Biochemist: The target is the histidine-containing phosphotransfer protein of Papaver nudicaule: MADASILKHELADLVAKNFKDGILGNQYKLIQNLRSDDAWFIVVALKMFCNDTEQRFREIDEKHMKPYMDITAIPIYVELIKGSSLCVGSDKLTEACRGFMRNSYTNNILGCQKAMTVLIREFNRVKDVFQKIIELERGINILSGAGPEPAPPAYNI

The starting antibody Fv, numbered sequentially along each chain, is: VH: EVQLVESGGGLVQPGRSLRLSCAASGFTSKFDSMHWVRQVPGKGLEWVSGIGGLTSVTGYVKSVKGRFTISRDNAKNSLYLQMNSLRAEDTALYYCVKNHGNPFTGENSQSWGQGTLVTVSS VL: DIQMTQSPSTLSASVGDRVTITCRASQSISDDLAWYQQKPGKAPKFLIYKASTLLRGTPSRFSGSGDGTEFSLTISSLQPDDFATYYCLEYYSLPFTFGQGTKVEIK

In silico complex, binder last:
Amino acid sequence: MADASILKHELADLVAKNFKDGILGNQYKLIQNLRSDDAWFIVVALKMFCNDTEQRFREIDEKHMKPYMDITAIPIYVELIKGSSLCVGSDKLTEACRGFMRNSYTNNILGCQKAMTVLIREFNRVKDVFQKIIELERGINILSGAGPEPAPPAYNI
Amino acid sequence: EVQLVESGGGLVQPGRSLRLSCAASGFTSKFDSMHWVRQVPGKGLEWVSGIGGLTSVTGYVKSVKGRFTISRDNAKNSLYLQMNSLRAEDTALYYCVKNHGNPFTGENSQSWGQGTLVTVSS
Amino acid sequence: DIQMTQSPSTLSASVGDRVTITCRASQSISDDLAWYQQKPGKAPKFLIYKASTLLRGTPSRFSGSGDGTEFSLTISSLQPDDFATYYCLEYYSLPFTFGQGTKVEIK
């Protein structure tokens, strides 16, 4: 029978590694500490971040489907991703968003294309980390007798 | 200048399958969307399907949804249309279309291939 | 899905005439409307986007207007090169929809 102490050690090791690698930053530690007030807070917060950010990339891609694209929309979506990335402490993704914005402000089209590639790569990297954290936190909460995982808040699109 | 060359058209019986290809050459971006537009000879245009370059968002016209699958291979600069359960009404010239507008200047550019003919008949 | 109704289906005109082609959308599409020109045996040529903005290379005698559900393409003085079939395209939401076309013929 797996017990919560094994999962807690796996979680601590995962977080420490990604903090050392710069993928996670100090803001992540702050939101992790809210776990003591609500056992499901970190699970809900990370799921919302991943789902919302994936939706924002789909919306950018849908705009690229059109024969004409409103050039002002893409930086707006990147600013939204940057904001939510700051809130969860995904530091590599935050820096990728800043890189895109620097190229956008200078109308450096090739730079923006390259920065978008970096931004997607860094999101996929931190999403993988957060999915692993979510699985470990769920296991810890189940074994610790926490109540059922709440449904994610519904957001209107 | 971007050039698009379609291939894979031909004569097939109803209920059979066909796979269309479109090879892109010239100055291209993997973020450009790509599309299939068809035209029955002597008739109007119909947008069939499209795929995004960023997250591979796809869209289909209602009459082909579930039967056709659009895909792309960015390493080969290629677009594909897998057409299953073909019907007589799928008979058309199929154009490959690439949107390669500049998202930062608002300049728009489209490339169209010359088309590949699909004939579905007994 | 959005339906596009284009009229007239065929238009006979002489060089120098002012011609107007209309498209109606089954719901508001804002100004997400494009116009295309197609000559026999050729791929369509992209002329206008956002209902009224000419692509580079589109002659200034072409103009587009409208938003919401009613749109028009106007050629102020028809030239020999303008005898072709014209299509509107809504690109407001997937799936995108062409109008059925308007053939502009020599009178």

Structural biologist: All structures and effects on binding here are computational predictions, not measurements.

Biochemist: What happens with heavy-chain T55->K and light-chain L89->K?

Structural biologist: The pair is predicted to improve binding and becomes the current lead. In CDR-H2, lysine keeps the backbone hydrogen bond to target D61 but gives up threonine's side-chain bond to it and its contact with target F57. Light-chain K89 makes no lasting contact. The benefit may be indirect, since heavy-chain F27, S29 and F31 newly reach target L110, Q113 and I74, respectively.

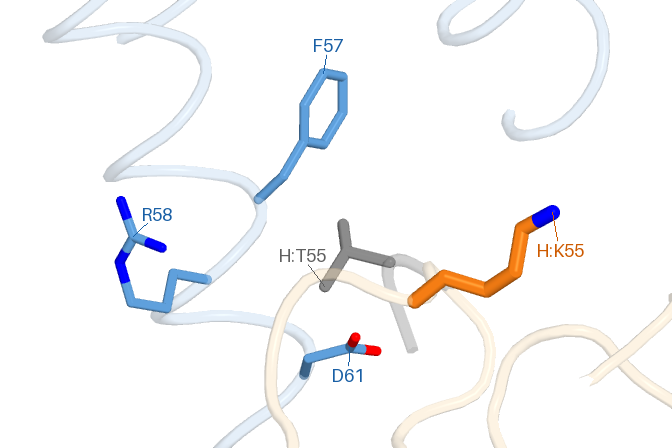
Heavy-chain T55->K beside target F57, R58 and D61, with the old side chain gray, the new one orange and target residues blue. Each close-up shows one of several predicted models, with close polar atoms joined by dashes; the discussion ignores those that don't recur across predictions.

Biochemist: And heavy-chain S33->T with G52->Y?

Structural biologist: Predicted binding is far weaker. In the current lead, heavy-chain S33 hydrogen-bonds to the backbone of target H64, and G52 grazes target D61 and M65. Tyrosine may not fit there, but the mutant has no reliable pose to confirm that.

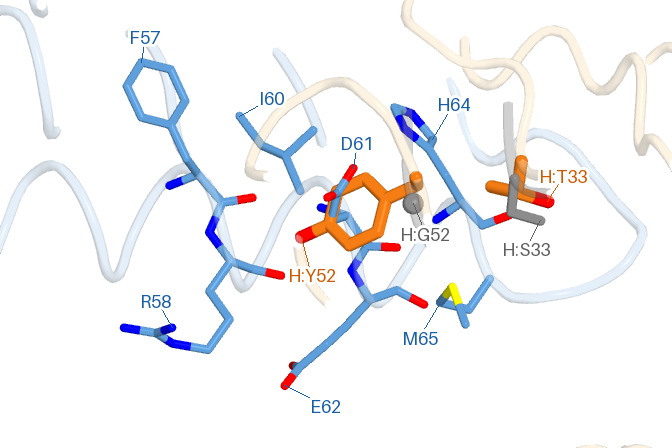
Heavy-chain S33->T and G52->Y laid onto the earlier pose, with target F57, D61, H64 and M65.

Biochemist: What about heavy-chain V57->T and G101->L, plus light-chain F96->Y?

Structural biologist: This mutant is predicted to bind more tightly, and all three substitutions carry forward. In CDR-H3, leucine lies against target M69 and I71, where glycine only brushes M69, plausibly burying more hydrophobic surface. Heavy-chain T57 adds a hydrogen bond to the backbone of target R58, while the light-chain ring stays on target M65. Their contributions cannot be separated.

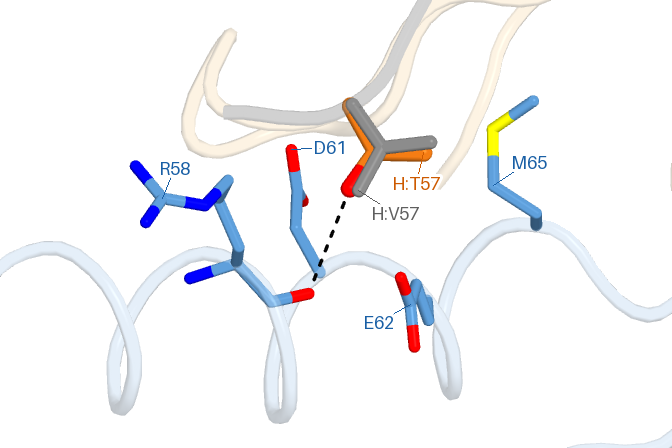
Heavy-chain V57->T with target R58, D61, E62 and M65.

Biochemist: How do heavy-chain N99->S and P103->V fare with light-chain Y49->E?

Structural biologist: Predicted binding is about the same, so the current lead stays. In CDR-H3, the shorter serine loosens contact with target P67, while valine extends proline's contact with target L110 to I109 and Q113. These effects may cancel. The light-chain glutamate still rests against target Y68.

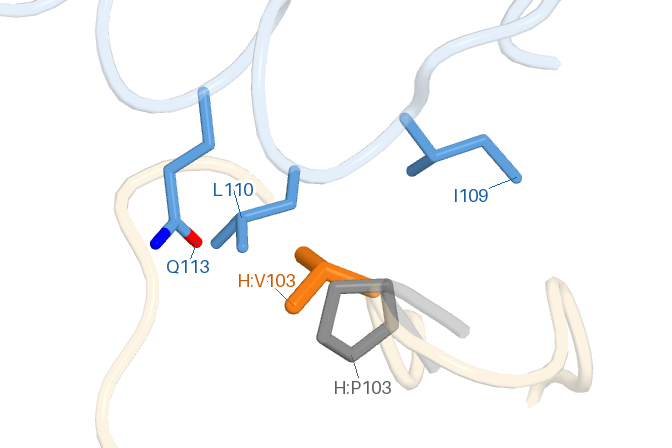
Heavy-chain P103->V with target I109, L110 and Q113.

Biochemist: What do heavy-chain G50->F and N108->L do?

Structural biologist: They are predicted to impair binding severely, leaving no trustworthy pose. Heavy-chain G50 skims target M65, so a ring could crowd it. Heavy-chain N108 sits against target Y68 and hydrogen-bonds to the backbone of target M69, which a leucine side chain cannot do. Either could be responsible.

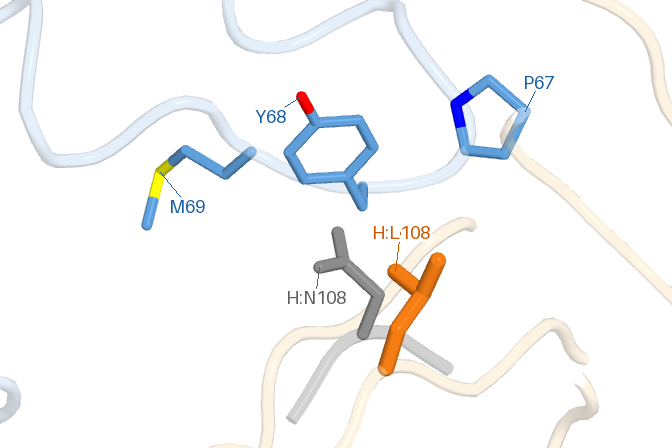
Heavy-chain N108->L with target P67, Y68 and M69.

Biochemist: And heavy-chain S56->L with N102->T?

Structural biologist: That is computed to be unfavorable. The local contacts don't explain it: leucine retains serine's partners, target F57, R58 and D61, and threonine gains a hydrogen bond to target Q113. However, heavy-chain S29 and K30 lose their bonds to target Q113 and H64, so CDR-H1 may be disturbed.

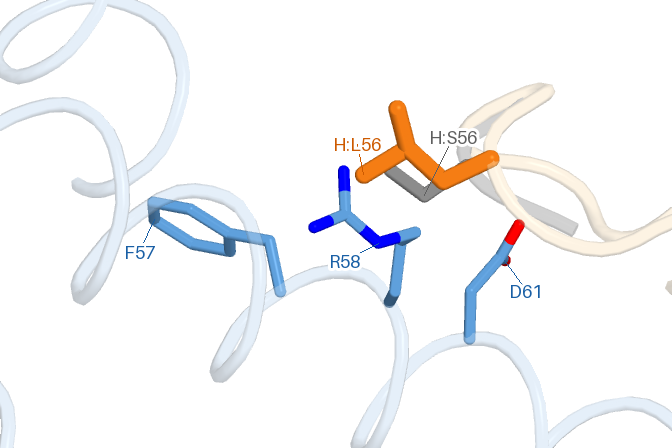
Heavy-chain S56->L with target F57, R58 and D61.

Biochemist: What about heavy-chain T28->Y, L54->H and P103->Y?

Structural biologist: The mutant is predicted to bind much more weakly. In CDR-H2, leucine nestles against target I60, H64 and M116, contacts the more polar histidine loses, suggesting that this patch prefers an aliphatic side chain. But heavy-chain Y103 also trades target L110 for H64 and M69, so the cause is uncertain. Heavy-chain Y28 finds no stable partner.

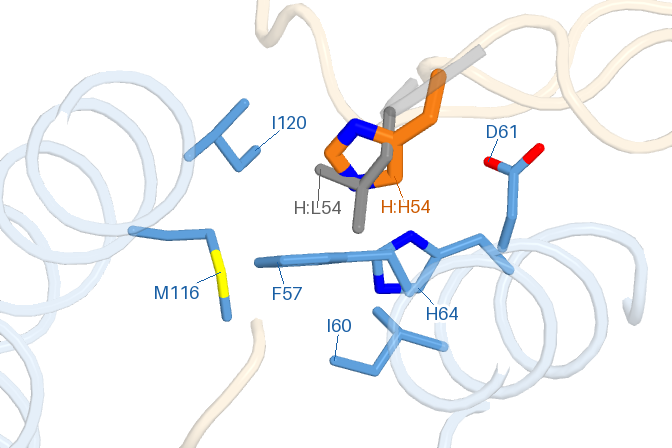
Heavy-chain L54->H with target I60, D61, H64, M116 and I120.

Biochemist: How about heavy-chain G52->K with L101->I?

Structural biologist: Predicted binding is far weaker, and no dependable pose emerges. Isoleucine branches closer to the backbone and might fit target M69 and I71 less well than leucine. Crowding near target D61 and M65 is also plausible, since lysine, like tyrosine earlier, adds bulk at heavy-chain position 52.

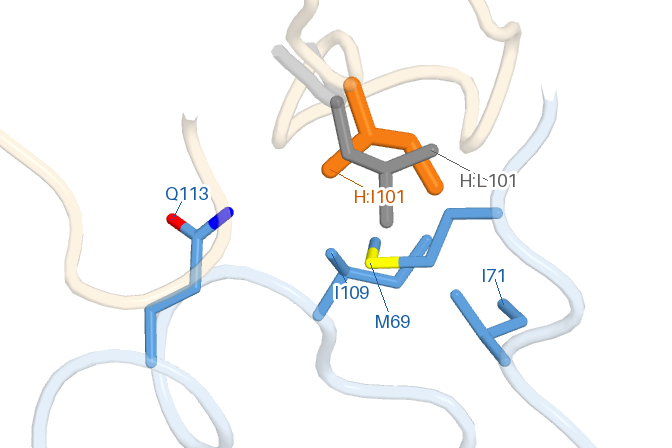
Heavy-chain L101->I with target M69, I71, I109 and Q113.

Biochemist: And heavy-chain G52->N with G106->I?

Structural biologist: The pair is computed to be strongly unfavorable. Asparagine touches target M65, isoleucine loses glycine's faint contact with target I109, and heavy-chain K30 lets go of target H64 and T117. Aromatic, charged and small polar replacements all accompany large losses, which suggests that heavy-chain position 52 needs glycine, though none is tested alone.

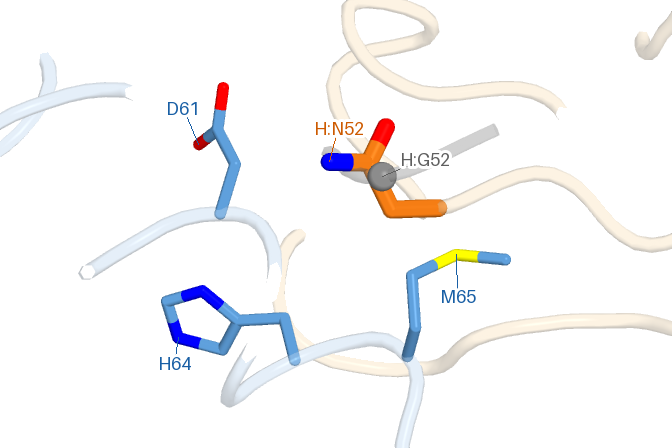
Heavy-chain G52->N with target D61, H64 and M65.

Biochemist: What comes of heavy-chain G53->D and L54->I with light-chain D32->F?

Structural biologist: Predicted binding is essentially unchanged. In CDR-H2, isoleucine keeps hydrophobic contact with target M116 and I120, while aspartate hydrogen-bonds to target H64 but brings negative charge near target D61. The light chain loses its salt bridge to target K66, and heavy-chain K55 gains one to target E54, perhaps compensating.

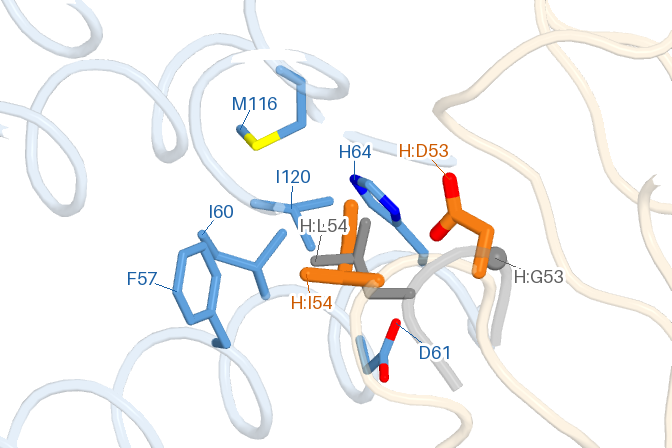
Heavy-chain L54->I and G53->D with target F57, D61, H64, M116 and I120.

Biochemist: What about heavy-chain P103->E and light-chain Y96->D?

Structural biologist: They are predicted to impair binding. Glutamate only grazes target L110, where proline sits snugly, and aspartate abandons the ring's contact with target M65. Heavy-chain H35 also loses its hydrogen bond to that methionine's backbone. Carboxylates are probably poor partners for these nonpolar side chains.

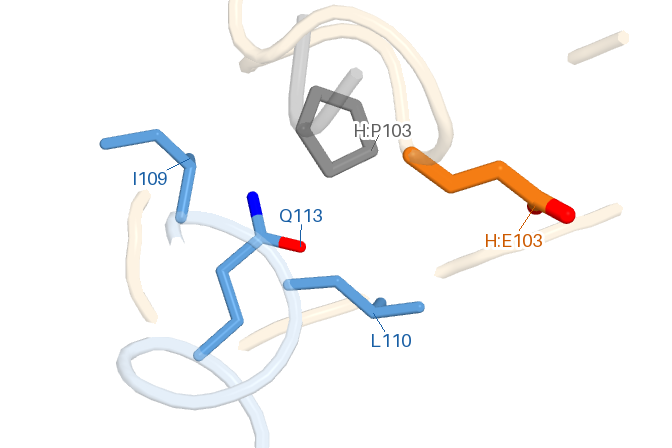
Heavy-chain P103->E with target I109, L110 and Q113.

Biochemist: And heavy-chain P103->Y with light-chain Y91->E?

Structural biologist: This mutant is predicted to bind far more weakly, and its pose shifts. Light-chain E91 keeps target P67 but loses both the packing and the backbone hydrogen bond with target K66. Heavy-chain Y103 again leaves target L110 for M69, and CDR-H1 loses hydrogen bonds. Either substitution might drive the shift.

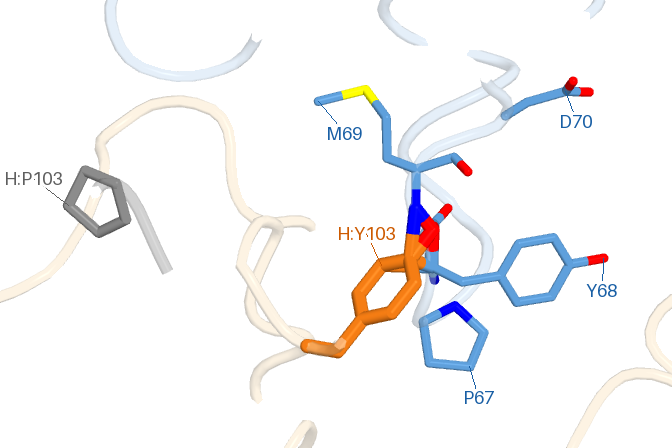
Heavy-chain P103->Y with target P67, Y68, M69 and D70, the old binder laid onto the new pose.

Biochemist: How do heavy-chain G53->D and P103->V do with light-chain Y96->F?

Structural biologist: They are computed to be roughly neutral and are not kept. Aspartate again bonds to target H64 while sitting near the like-charged D61. Valine covers target I109 and L110, and phenylalanine holds target M65, suggesting that the light-chain tyrosine's hydroxyl is dispensable.

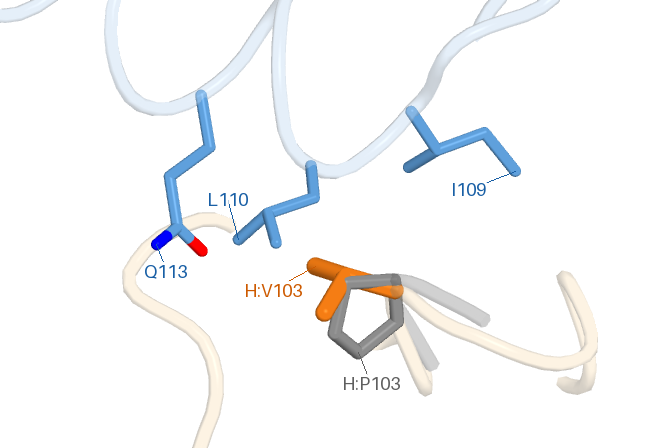
Heavy-chain P103->V beside target I109, L110 and Q113.

Biochemist: What about heavy-chain T57->V, F104->E and N108->Q?

Structural biologist: Predicted binding is stronger, making this the current lead. Valine returns, packing against target R58 instead of hydrogen-bonding to its backbone. Glutamine preserves asparagine's contacts with target Y68 and M69, including the hydrogen bond. Glutamate, with no lasting contact, replaces a phenylalanine that scarcely reaches target L110, and heavy-chain L101 gains target I109. These modest differences don't single out a cause.

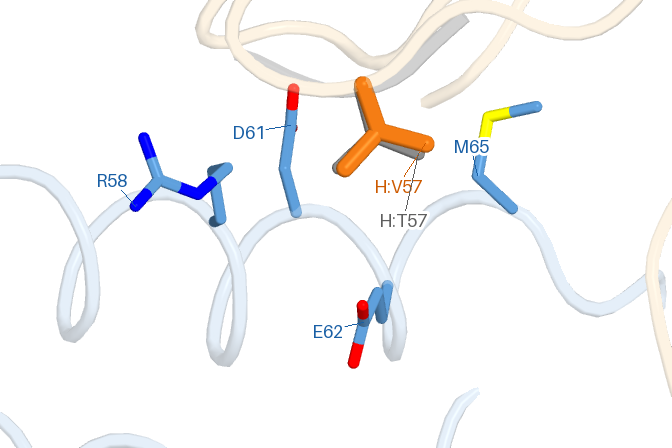
Heavy-chain T57->V with target R58, D61, E62 and M65.

Biochemist: Which design is best overall?

Structural biologist: That one, which is predicted to bind far more tightly than the start. It carries heavy-chain T55->K, G101->L, F104->E and N108->Q, with light-chain L89->K and F96->Y: VH: EVQLVESGGGLVQPGRSLRLSCAASGFTSKFDSMHWVRQVPGKGLEWVSGIGGLKSVTGYVKSVKGRFTISRDNAKNSLYLQMNSLRAEDTALYYCVKNHLNPETGEQSQSWGQGTLVTVSS VL: DIQMTQSPSTLSASVGDRVTITCRASQSISDDLAWYQQKPGKAPKFLIYKASTLLRGTPSRFSGSGDGTEFSLTISSLQPDDFATYYCKEYYSLPYTFGQGTKVEIK

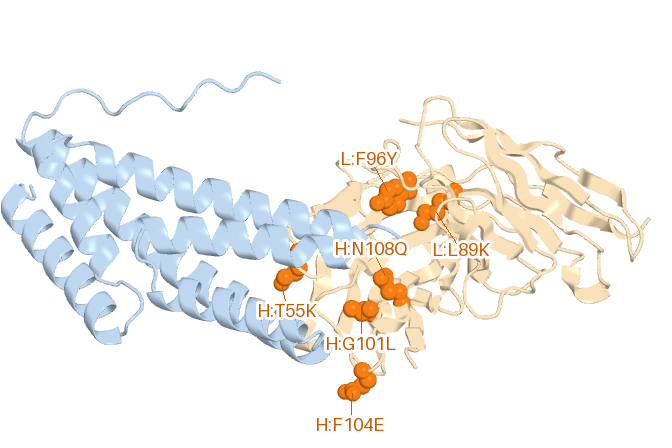
The final complex, with the target pale blue, the binder pale orange and side chains that differ from the start as orange spheres.

Biochemist: So what does this target want from a binder?

Structural biologist: The predictions favor a CDR-H2 whose backbone, at heavy-chain positions 53 to 57, hydrogen-bonds to target D61, with leucine or isoleucine at 54 against the neighboring hydrophobic patch. Heavy-chain F31 adds an aromatic contact with target I74 and M116. In CDR-H3, they favor leucine at 101, proline or valine at 103 beside target L110, and an amide at 108 for the backbone of target M69. Light-chain Y91 holds target K66 and P67, and an aromatic ring at light-chain 96 suits target M65.

Because the substitutions come in groups, each preference is an inference. The predictions argue against enlarging heavy-chain G50 or G52, placing histidine at heavy-chain 54, using tyrosine or glutamate at heavy-chain 103, or making light-chain 91 or 96 acidic.